Client: The target is a DUF448 domain-containing protein from Actinomycetota, possibly just one domain of it. The site is a mostly helical surface with a few loop residues, and the binder is a nanobody.

Target sequence: MQGVDSGPVQSPEPTPARTCVGCRTRTTKVDLLRVVVDGDEFVADRQGRLTGRGAYLHPNRECFELAVRRKALFRALRVSGQTRLDRLTAMFAAQE

Starting nanobody: EVQLVESGGGLVQAGGSLRLSCVASGIIIDDKWLAWYRQPPGNERDWVATIIVWYTSQADSVKGRFTVSRDNAKNTLYLQMNSLEPEDTATYYCWDNRRRIWGQGTLVTVSS

A model of the two together, with the target as the first chain:
């Protein structure tokens, strides 16, 4: 009855590009850490499951330092200076 | 030669305070990512506090008790430690993130 033995082969969707807010390099989204605001903190959204505006950052200390210097996460996520960087800082500080 | 030299450690009773210093030579510390780590006896080195340019942050276990600061004129990083607890006993190290160098450490012992 409902046998369909062919259909078009779907090509994989290309991975979207995003700009790292630290170094400002455009690269594939899979190479970047998505950062969102959760309450009064910036948090890493590794699974892409958190709602809201996202910003993207290379997951390394150099790009995090650049983003902090430029206040790039505050500008990108449109939040005040009261929003805390503590969880991100702790995450990168643990990455010896 | 680039060096970080910590001082100010010692023996203190619980509830007391200490101020640690990290004097840098061979680099200018302003606008840098600098941090304090500590190594409790028999344990791994743990992050304590960080200053990144204008932003300071502390580990949850020391939040509200420890304050990191910098005096650029003296090329010195500080850690003000208040309300010390026995679990704060450790060797404290200064860290320069960009150069990946450690200081020699200064021992803090907090007695009950």
């Amino acid at each position: 009855m409902q046998g369909v033995d062919s259909g078009p082969v779907q090509s994989p969707e290309p991975t979207p590009a995003r700009t790292c807010v630290g170094c400002r390099t455009r690269t594939t989204k899979v190479d970047l850490l998505r950062v969102v605001v959760d309450g009064d903190e910036f948090v890493a959204d590794r699974q892409g499951r958190l709602t809201g505006r996202g910003a993207y950052l290379h997951p390394n200390r150099e790009c995090f330092e650049l983003a902090v210097r430029r206040k790039a996460l505050f500008r990108a996520l449109r939040v005040s200076g009261q929003t805390r960087l503590d969880r991100l800082t702790a995450m990168f500080a643990a990455q010896e | 030669e680039v060096q970080l030299v910590e001082s100010g450690g010692g023996l203190v009773q619980a509830g007391g305070s200490l101020r640690l210093s990290c004097v840098a030579s061979g680099i200018i510390i302003d606008d840098k990512w600098l941090a304090w780590y500590r190594q409790p006896p028999g344990n791994e080195r743990d992050w304590v506090a960080t200053i990144i340019v204008w932003y300071t942050s502390q580990a949850d276990s020391v939040k509200g008790r420890f304050t990191v600061s910098r005096d650029n004129a003296k090329n010195t990083l500080y850690l003000q430690m208040n309300s010390l607890e026995p679990e704060d006993t450790a060797t404290y190290y200064c860290w320069d993130n960009r150069r990946r160098i450690w200081g020699q450490g200064t021992l803090v012992t907090v007695s009950s």

How do they fit together?

Consultant: All the structures and binding effects here come from computation, not measurement. Numbering runs sequentially along each chain, without an antibody scheme. The nanobody's Trp33 and Ile52 lie against target Phe64 and Glu65, while its framework Trp47 covers target Thr89, Ala90 and Ala93. Binder Lys63 and Arg98 form salt bridges with target Asp86 and Glu65, respectively.

Client: What happens with isoleucine 52 to serine and serine 57 to tryptophan, both in CDR2?

Consultant: This candidate comes out far behind the start in the prediction, with no reliable pose. Ile52 originally rests on target Phe64, Glu65 and Val68, and Ser57 hydrogen-bonds to target Asp86. Serine may leave a hollow at 52, while tryptophan may crowd 57.

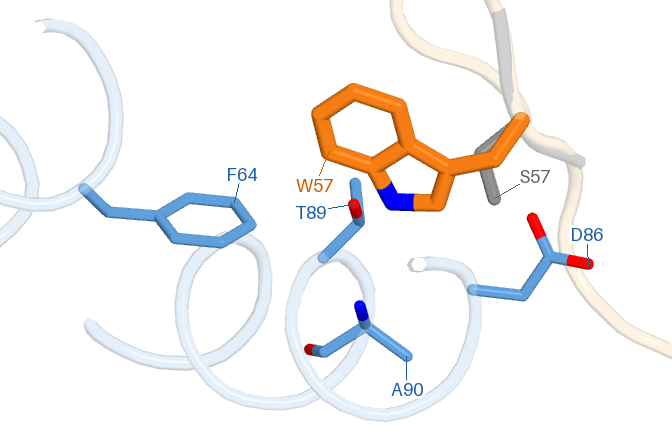
Serine 57 to tryptophan, overlaid on the earlier pose near target Asp86 and Thr89, with the old side chain gray, the new one orange and target residues blue. The close-ups each come from a single predicted structure, whose polar contacts are dashed; a bond that most other predictions lack is treated as absent in the text.

Client: And tyrosine 55 to glutamate in CDR2, with arginine 100 to lysine in CDR3?

Consultant: The prediction puts it far behind. Tyr55 packs against target Arg84 and Leu85 and hydrogen-bonds to Arg84, Asp86 and the Leu85 backbone, whereas binder Arg100 only grazes target Glu96. The new placement is uncertain, but target Asp86 could repel a glutamate.

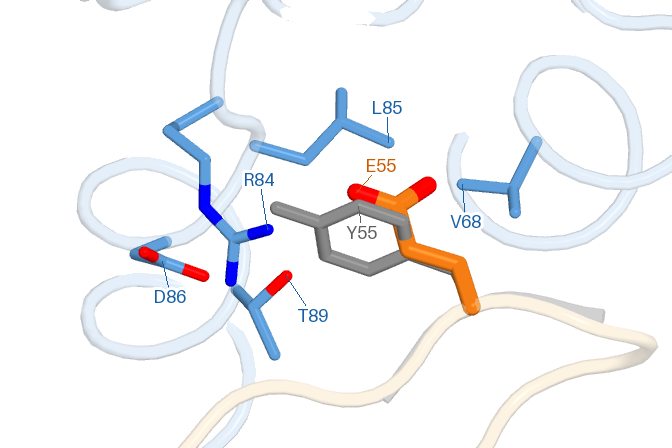
Tyrosine 55 to glutamate, overlaid on the earlier pose near target Arg84, Leu85 and Asp86.

Client: What about tryptophan 54 to methionine in CDR2 and arginine 98 to asparagine in CDR3?

Consultant: That comes out behind. Trp54 touches target Val68, Lys71, Phe74 and Leu85, while methionine finds no lasting contact. Asn98 keeps a hydrogen bond to target Glu65 but gives up arginine's salt bridge. Either loss could matter in this pose.

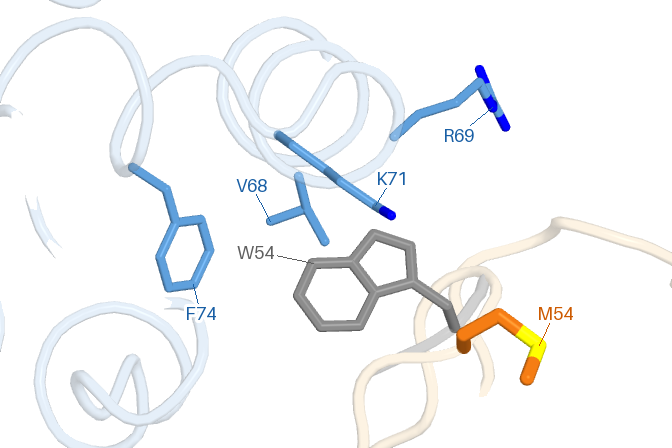
Tryptophan 54 to methionine beside target Val68, Lys71 and Phe74.

Client: How does aspartate 31 to asparagine in CDR1 fare with isoleucine 52 to histidine?

Consultant: It falls far behind in the prediction and cannot be placed confidently. Asp31 reaches target Arg69 through a backbone hydrogen bond, which asparagine could in principle keep. A polar ring against target Phe64 and Val68 is the more suspect change, though the pair doesn't isolate it.

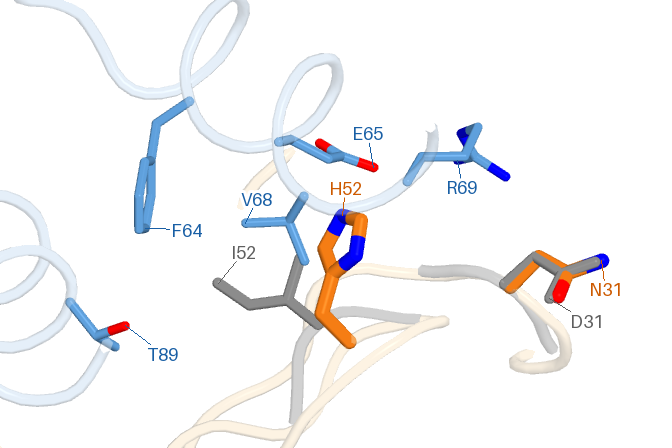
Isoleucine 52 to histidine and aspartate 31 to asparagine, overlaid on the earlier pose near target Phe64, Val68 and Arg69.

Client: Take tyrosine 55 to phenylalanine with its neighbor, threonine 56 to asparagine.

Consultant: This pair lands far behind, without a trustworthy pose. Phenylalanine keeps the ring but lacks the hydroxyl that can bond to the target loop, and Thr56 only brushes target Arg84 and Asp86. Those contacts don't establish why the drop is so large.

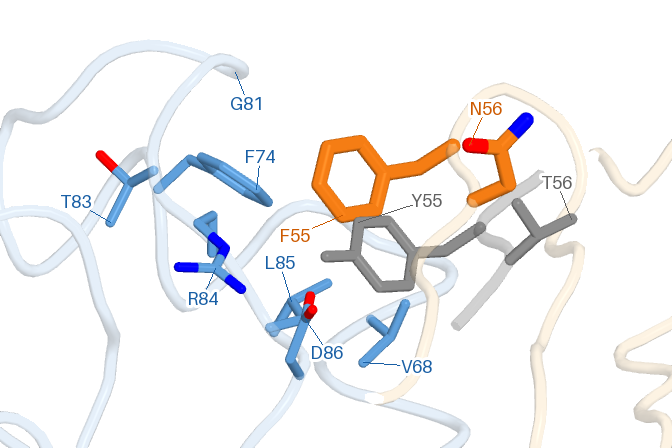
Tyrosine 55 to phenylalanine and threonine 56 to asparagine beside target Arg84, Leu85 and Asp86.

Client: What of serine 57 to arginine with arginine 98 to asparagine?

Consultant: Far behind in the prediction, and its docking is unresolved. Little Ser57 fits against target Asp86 and Thr89, where arginine may be too long despite the nearby negative charge. Asparagine also cannot keep the salt bridge to target Glu65.

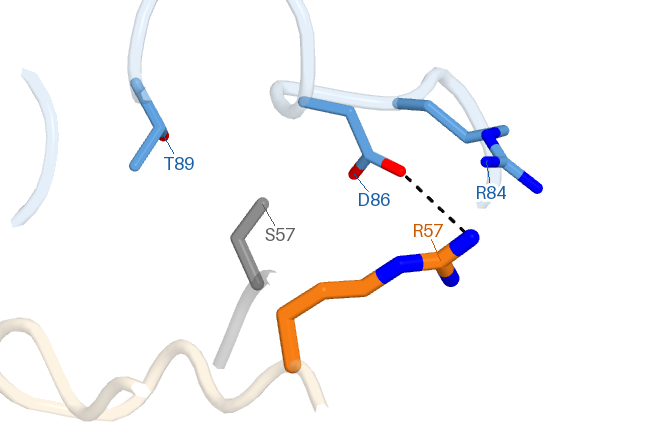
Serine 57 to arginine near target Arg84, Asp86 and Thr89.

Client: And tryptophan 33 to arginine in CDR1, plus valine 53 to glutamate in CDR2?

Consultant: The candidate comes out far behind, with no dependable arrangement. Trp33 spreads over target Arg61, Phe64, Glu65 and Phe92, so arginine would replace a broad aromatic face with a positive charge near Arg61. Binder Val53 leans on target Arg69, which glutamate might attract, but no rescue is evident.

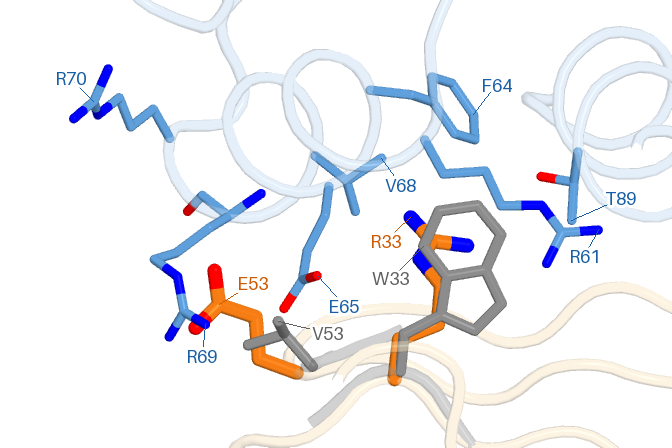
Tryptophan 33 to arginine and valine 53 to glutamate, overlaid on the earlier pose near target Arg61, Phe64 and Arg69.

Client: How about isoleucine 52 to arginine and tyrosine 55 to lysine?

Consultant: They trail far behind in the prediction, so the start remains the current lead. No convincing pose emerges. The original side chains cover nonpolar target residues, including Phe64, Val68 and Leu85, and burying charges there is probably costly.

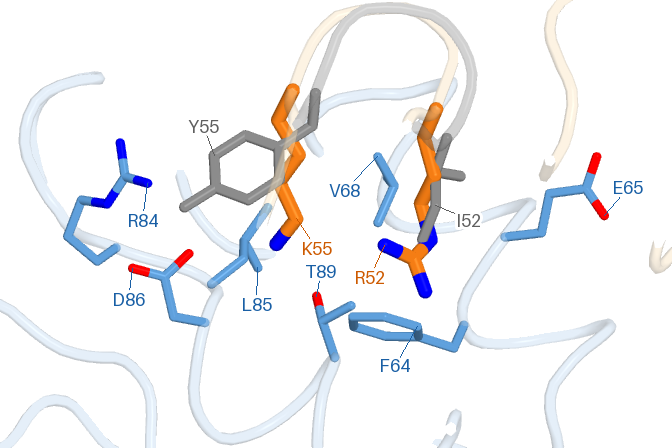
Isoleucine 52 to arginine and tyrosine 55 to lysine, overlaid on the earlier pose near target Phe64, Val68 and Leu85.

Client: What about tyrosine 55 to isoleucine, with asparagine 97 to aspartate in CDR3?

Consultant: This comes out ahead in the prediction, and both substitutions enter the current lead. Ile55 trades tyrosine's bonds to the target loop for nonpolar packing on target Val68. Asp97 turns a hydrogen bond with target Arg61 into a salt bridge. Either could supply the gain.

Other contacts shift too. Binder Lys32 now meets target Glu65 and Arg69, and Trp33 reaches target Ala93, while Ile52 leaves target Phe64 and Trp54 lets go of target Val68.

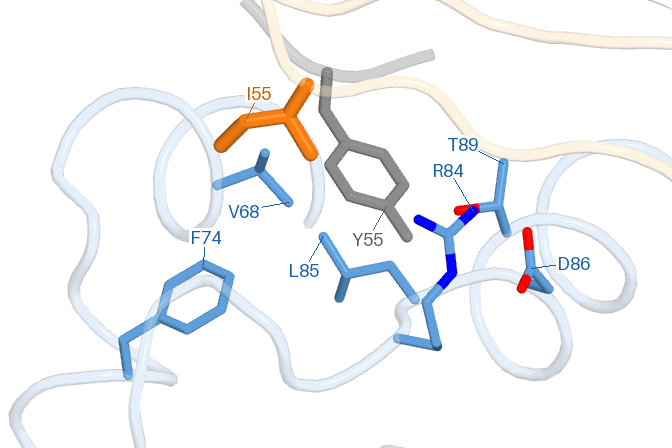
Tyrosine 55 to isoleucine among target Val68, Phe74 and Leu85.

Client: And threonine 50 to histidine in CDR2, with tryptophan 95 to alanine in CDR3?

Consultant: That ends up far behind the current lead, with no clear pose. Thr50 sits against target Thr89, where a ring may not fit. Trp95 hardly reaches target Arg61, but its bulk might support the nanobody's own structure.

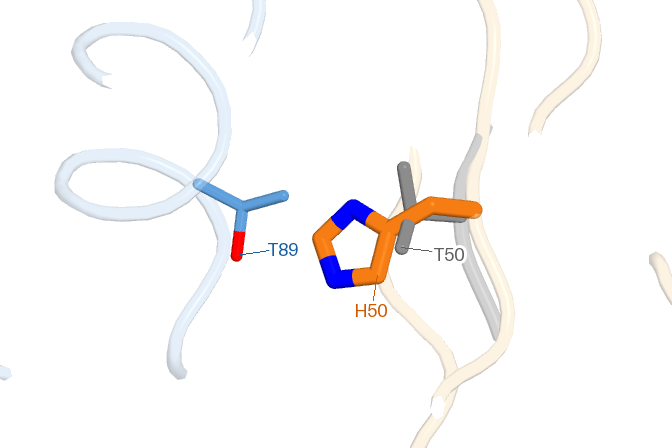
Threonine 50 to histidine, overlaid on the earlier pose beside target Thr89.

Client: What follows from lysine 32 to arginine in CDR1 and threonine 56 to isoleucine?

Consultant: The prediction is about level, and the current lead stays. Arg32 loses lysine's packing on target Glu65 and Arg69, while position 56 skims target Asp86 either way. Elsewhere, binder Asp31 gains a backbone hydrogen bond to target Arg69, and Tyr37 loses a bond to target Arg61. Both substituted positions seem peripheral.

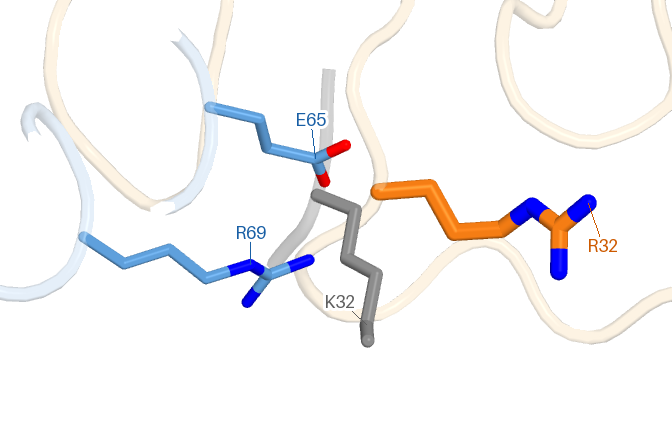
Lysine 32 to arginine near target Glu65 and Arg69.

Client: Consider threonine 50 to leucine and isoleucine 52 to leucine.

Consultant: Together they come out far behind. Yet Leu50 keeps target Thr89 and adds Ala93, and Leu52 keeps target Glu65 and Val68 while exchanging Arg69 for Phe64. In the framework, Tyr37 loses its hydrogen bond to the target's Ala93 backbone, and Trp47 comes off target Thr89. The new shapes may displace these neighbors, though that only partly explains the drop.

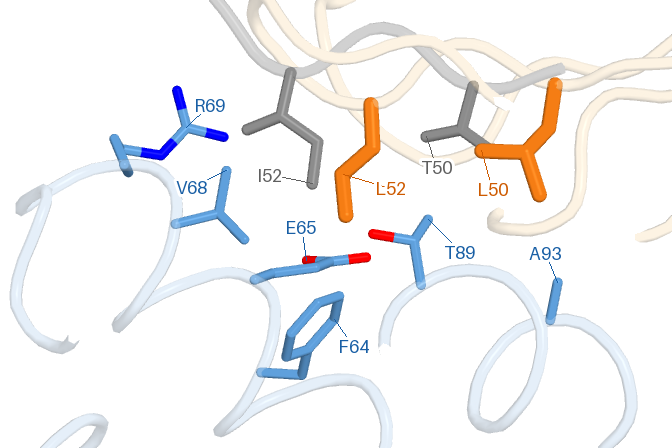
Threonine 50 and isoleucine 52, each to leucine, against target Phe64, Val68, Thr89 and Ala93.

Client: And threonine 50 to arginine with isoleucine 52 to histidine?

Consultant: The prediction leaves that far behind, with its placement in doubt. Compact, branched residues resting on target Thr89 and Val68 become larger polar ones, which probably fit poorly so close to the helices.

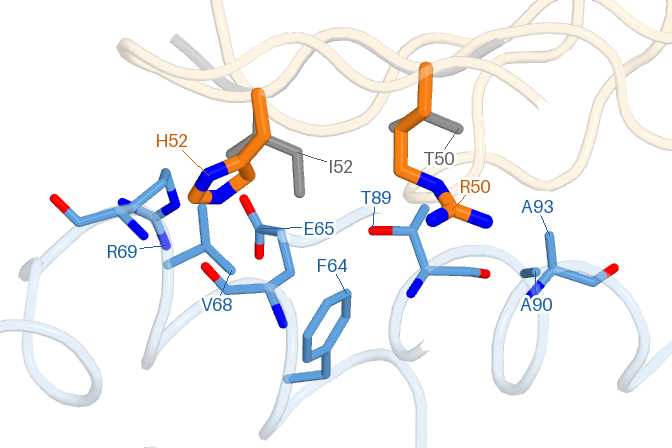
Threonine 50 to arginine and isoleucine 52 to histidine, overlaid on the earlier pose near target Val68 and Thr89.

Client: How do aspartate 31 to glutamate and tryptophan 33 to tyrosine do?

Consultant: They fall far behind, and no reliable complex emerges. Asp31 only grazes target Arg69 in the current lead, but Trp33 spans the target from Arg61 and Phe64 to Phe92 and Ala93. Tyrosine may be too small for that surface, although glutamate could share the blame.

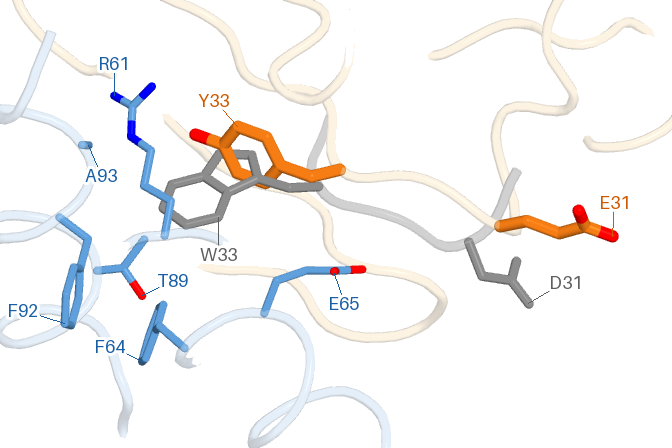
Tryptophan 33 to tyrosine and aspartate 31 to glutamate, overlaid on the earlier pose near target Arg61, Phe64 and Phe92.

Client: What about tryptophan 54 to aspartate and glutamine 58 to tyrosine, both in CDR2?

Consultant: The candidate comes out ahead in the prediction and becomes the current lead. By now Trp54 has no stable target contact, and neither does aspartate. Tyr58 keeps the backbone hydrogen bond to target Asp86 but loses glutamine's bond to target Arg84, and a few contacts elsewhere disappear. So the contacts don't explain the gain, though aspartate may suit an unengaged position better than a large hydrophobic ring.

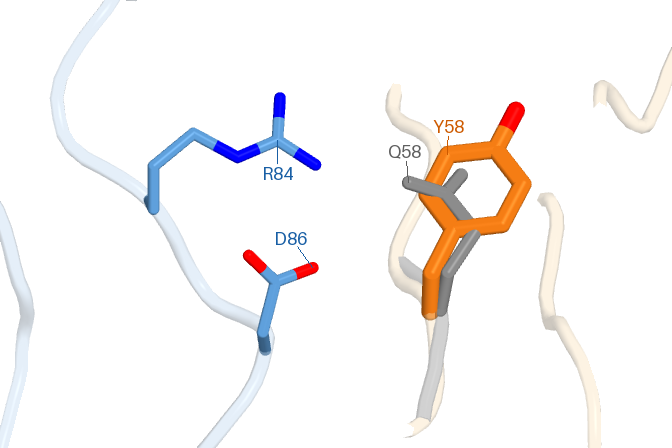
Glutamine 58 to tyrosine beside target Arg84 and Asp86.

Client: And aspartate 54 to asparagine with serine 57 to leucine?

Consultant: Far behind in the prediction, with the pose undetermined. Asp54 has no lasting contact to lose, whereas Ser57 now nestles against target Thr89 and hydrogen-bonds to it. Leucine removes the hydroxyl and adds bulk, a plausible cause.

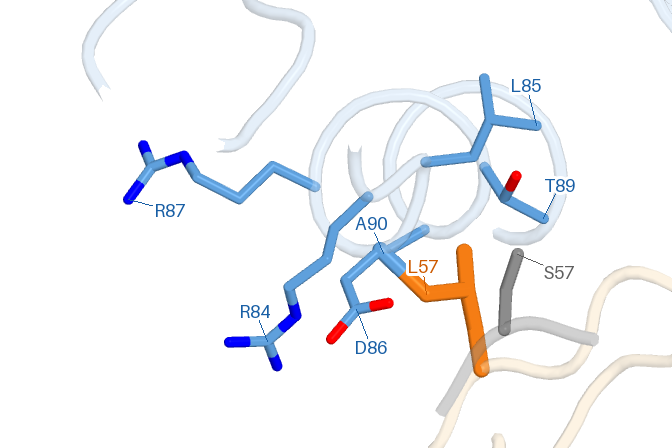
Serine 57 to leucine near target Asp86, Thr89 and Ala90.

Client: What happens with aspartate 31 to alanine and aspartate 54 to leucine?

Consultant: That comes out behind, so neither is kept. Alanine loses a faint touch on target Arg69, and position 54 stays unengaged. Direct contacts say little here, but removing negative charges might weaken the expected attraction to this arginine-rich site.

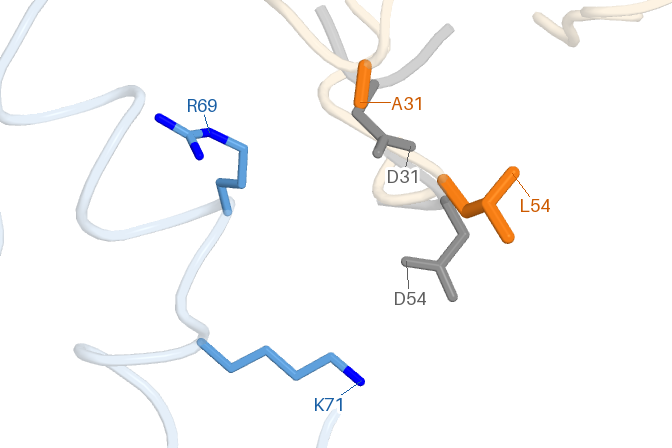
Aspartate 31 to alanine and aspartate 54 to leucine, with target Arg69 and Lys71.

Client: Which design is best overall?

Consultant: The one carrying tryptophan 54 to aspartate, tyrosine 55 to isoleucine, glutamine 58 to tyrosine and asparagine 97 to aspartate. It comes out far ahead of the start in the prediction, with a confidently modelled interface.

Final nanobody: EVQLVESGGGLVQAGGSLRLSCVASGIIIDDKWLAWYRQPPGNERDWVATIIVDITSYADSVKGRFTVSRDNAKNTLYLQMNSLEPEDTATYYCWDDRRRIWGQGTLVTVSS

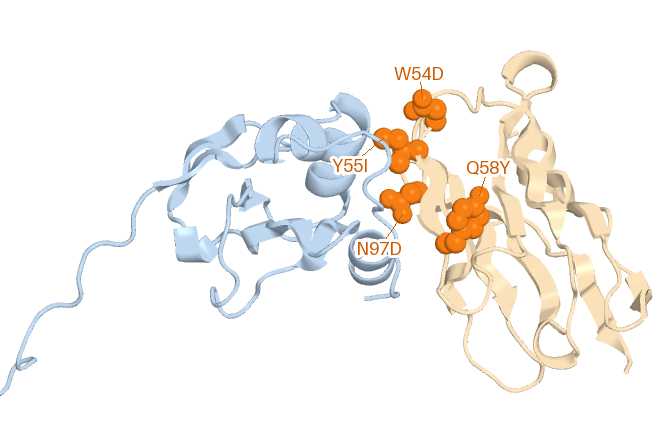
The whole final complex, with the target pale blue, the binder pale orange and side chains that differ from the start as orange spheres.

Client: So what does this target want from a binder?

Consultant: The predictions favor a closely fitted nonpolar center. Binder Trp33 lies over target Arg61 and Phe64, Ile52 meets target Val68, and Ile55 meets target Val68 and Phe74. Framework Trp47 and Tyr37 hold the target helix around Ala93, with small hydroxyl-bearing residues at binder positions 50 and 57 beside target Thr89.

Around that center, they favor matched charges, with binder Asp97, Arg98 and Lys63 opposite target Arg61, Glu65 and Asp86, respectively. Binder Asp54 and Tyr58 are favored as a pair, for unclear reasons.

On the binder, they argue against bulk at 50 or 57, charge at 55, and replacing Trp33 or Ile52 even with similar residues. Because every substitution comes paired with another, each single-position preference remains an inference.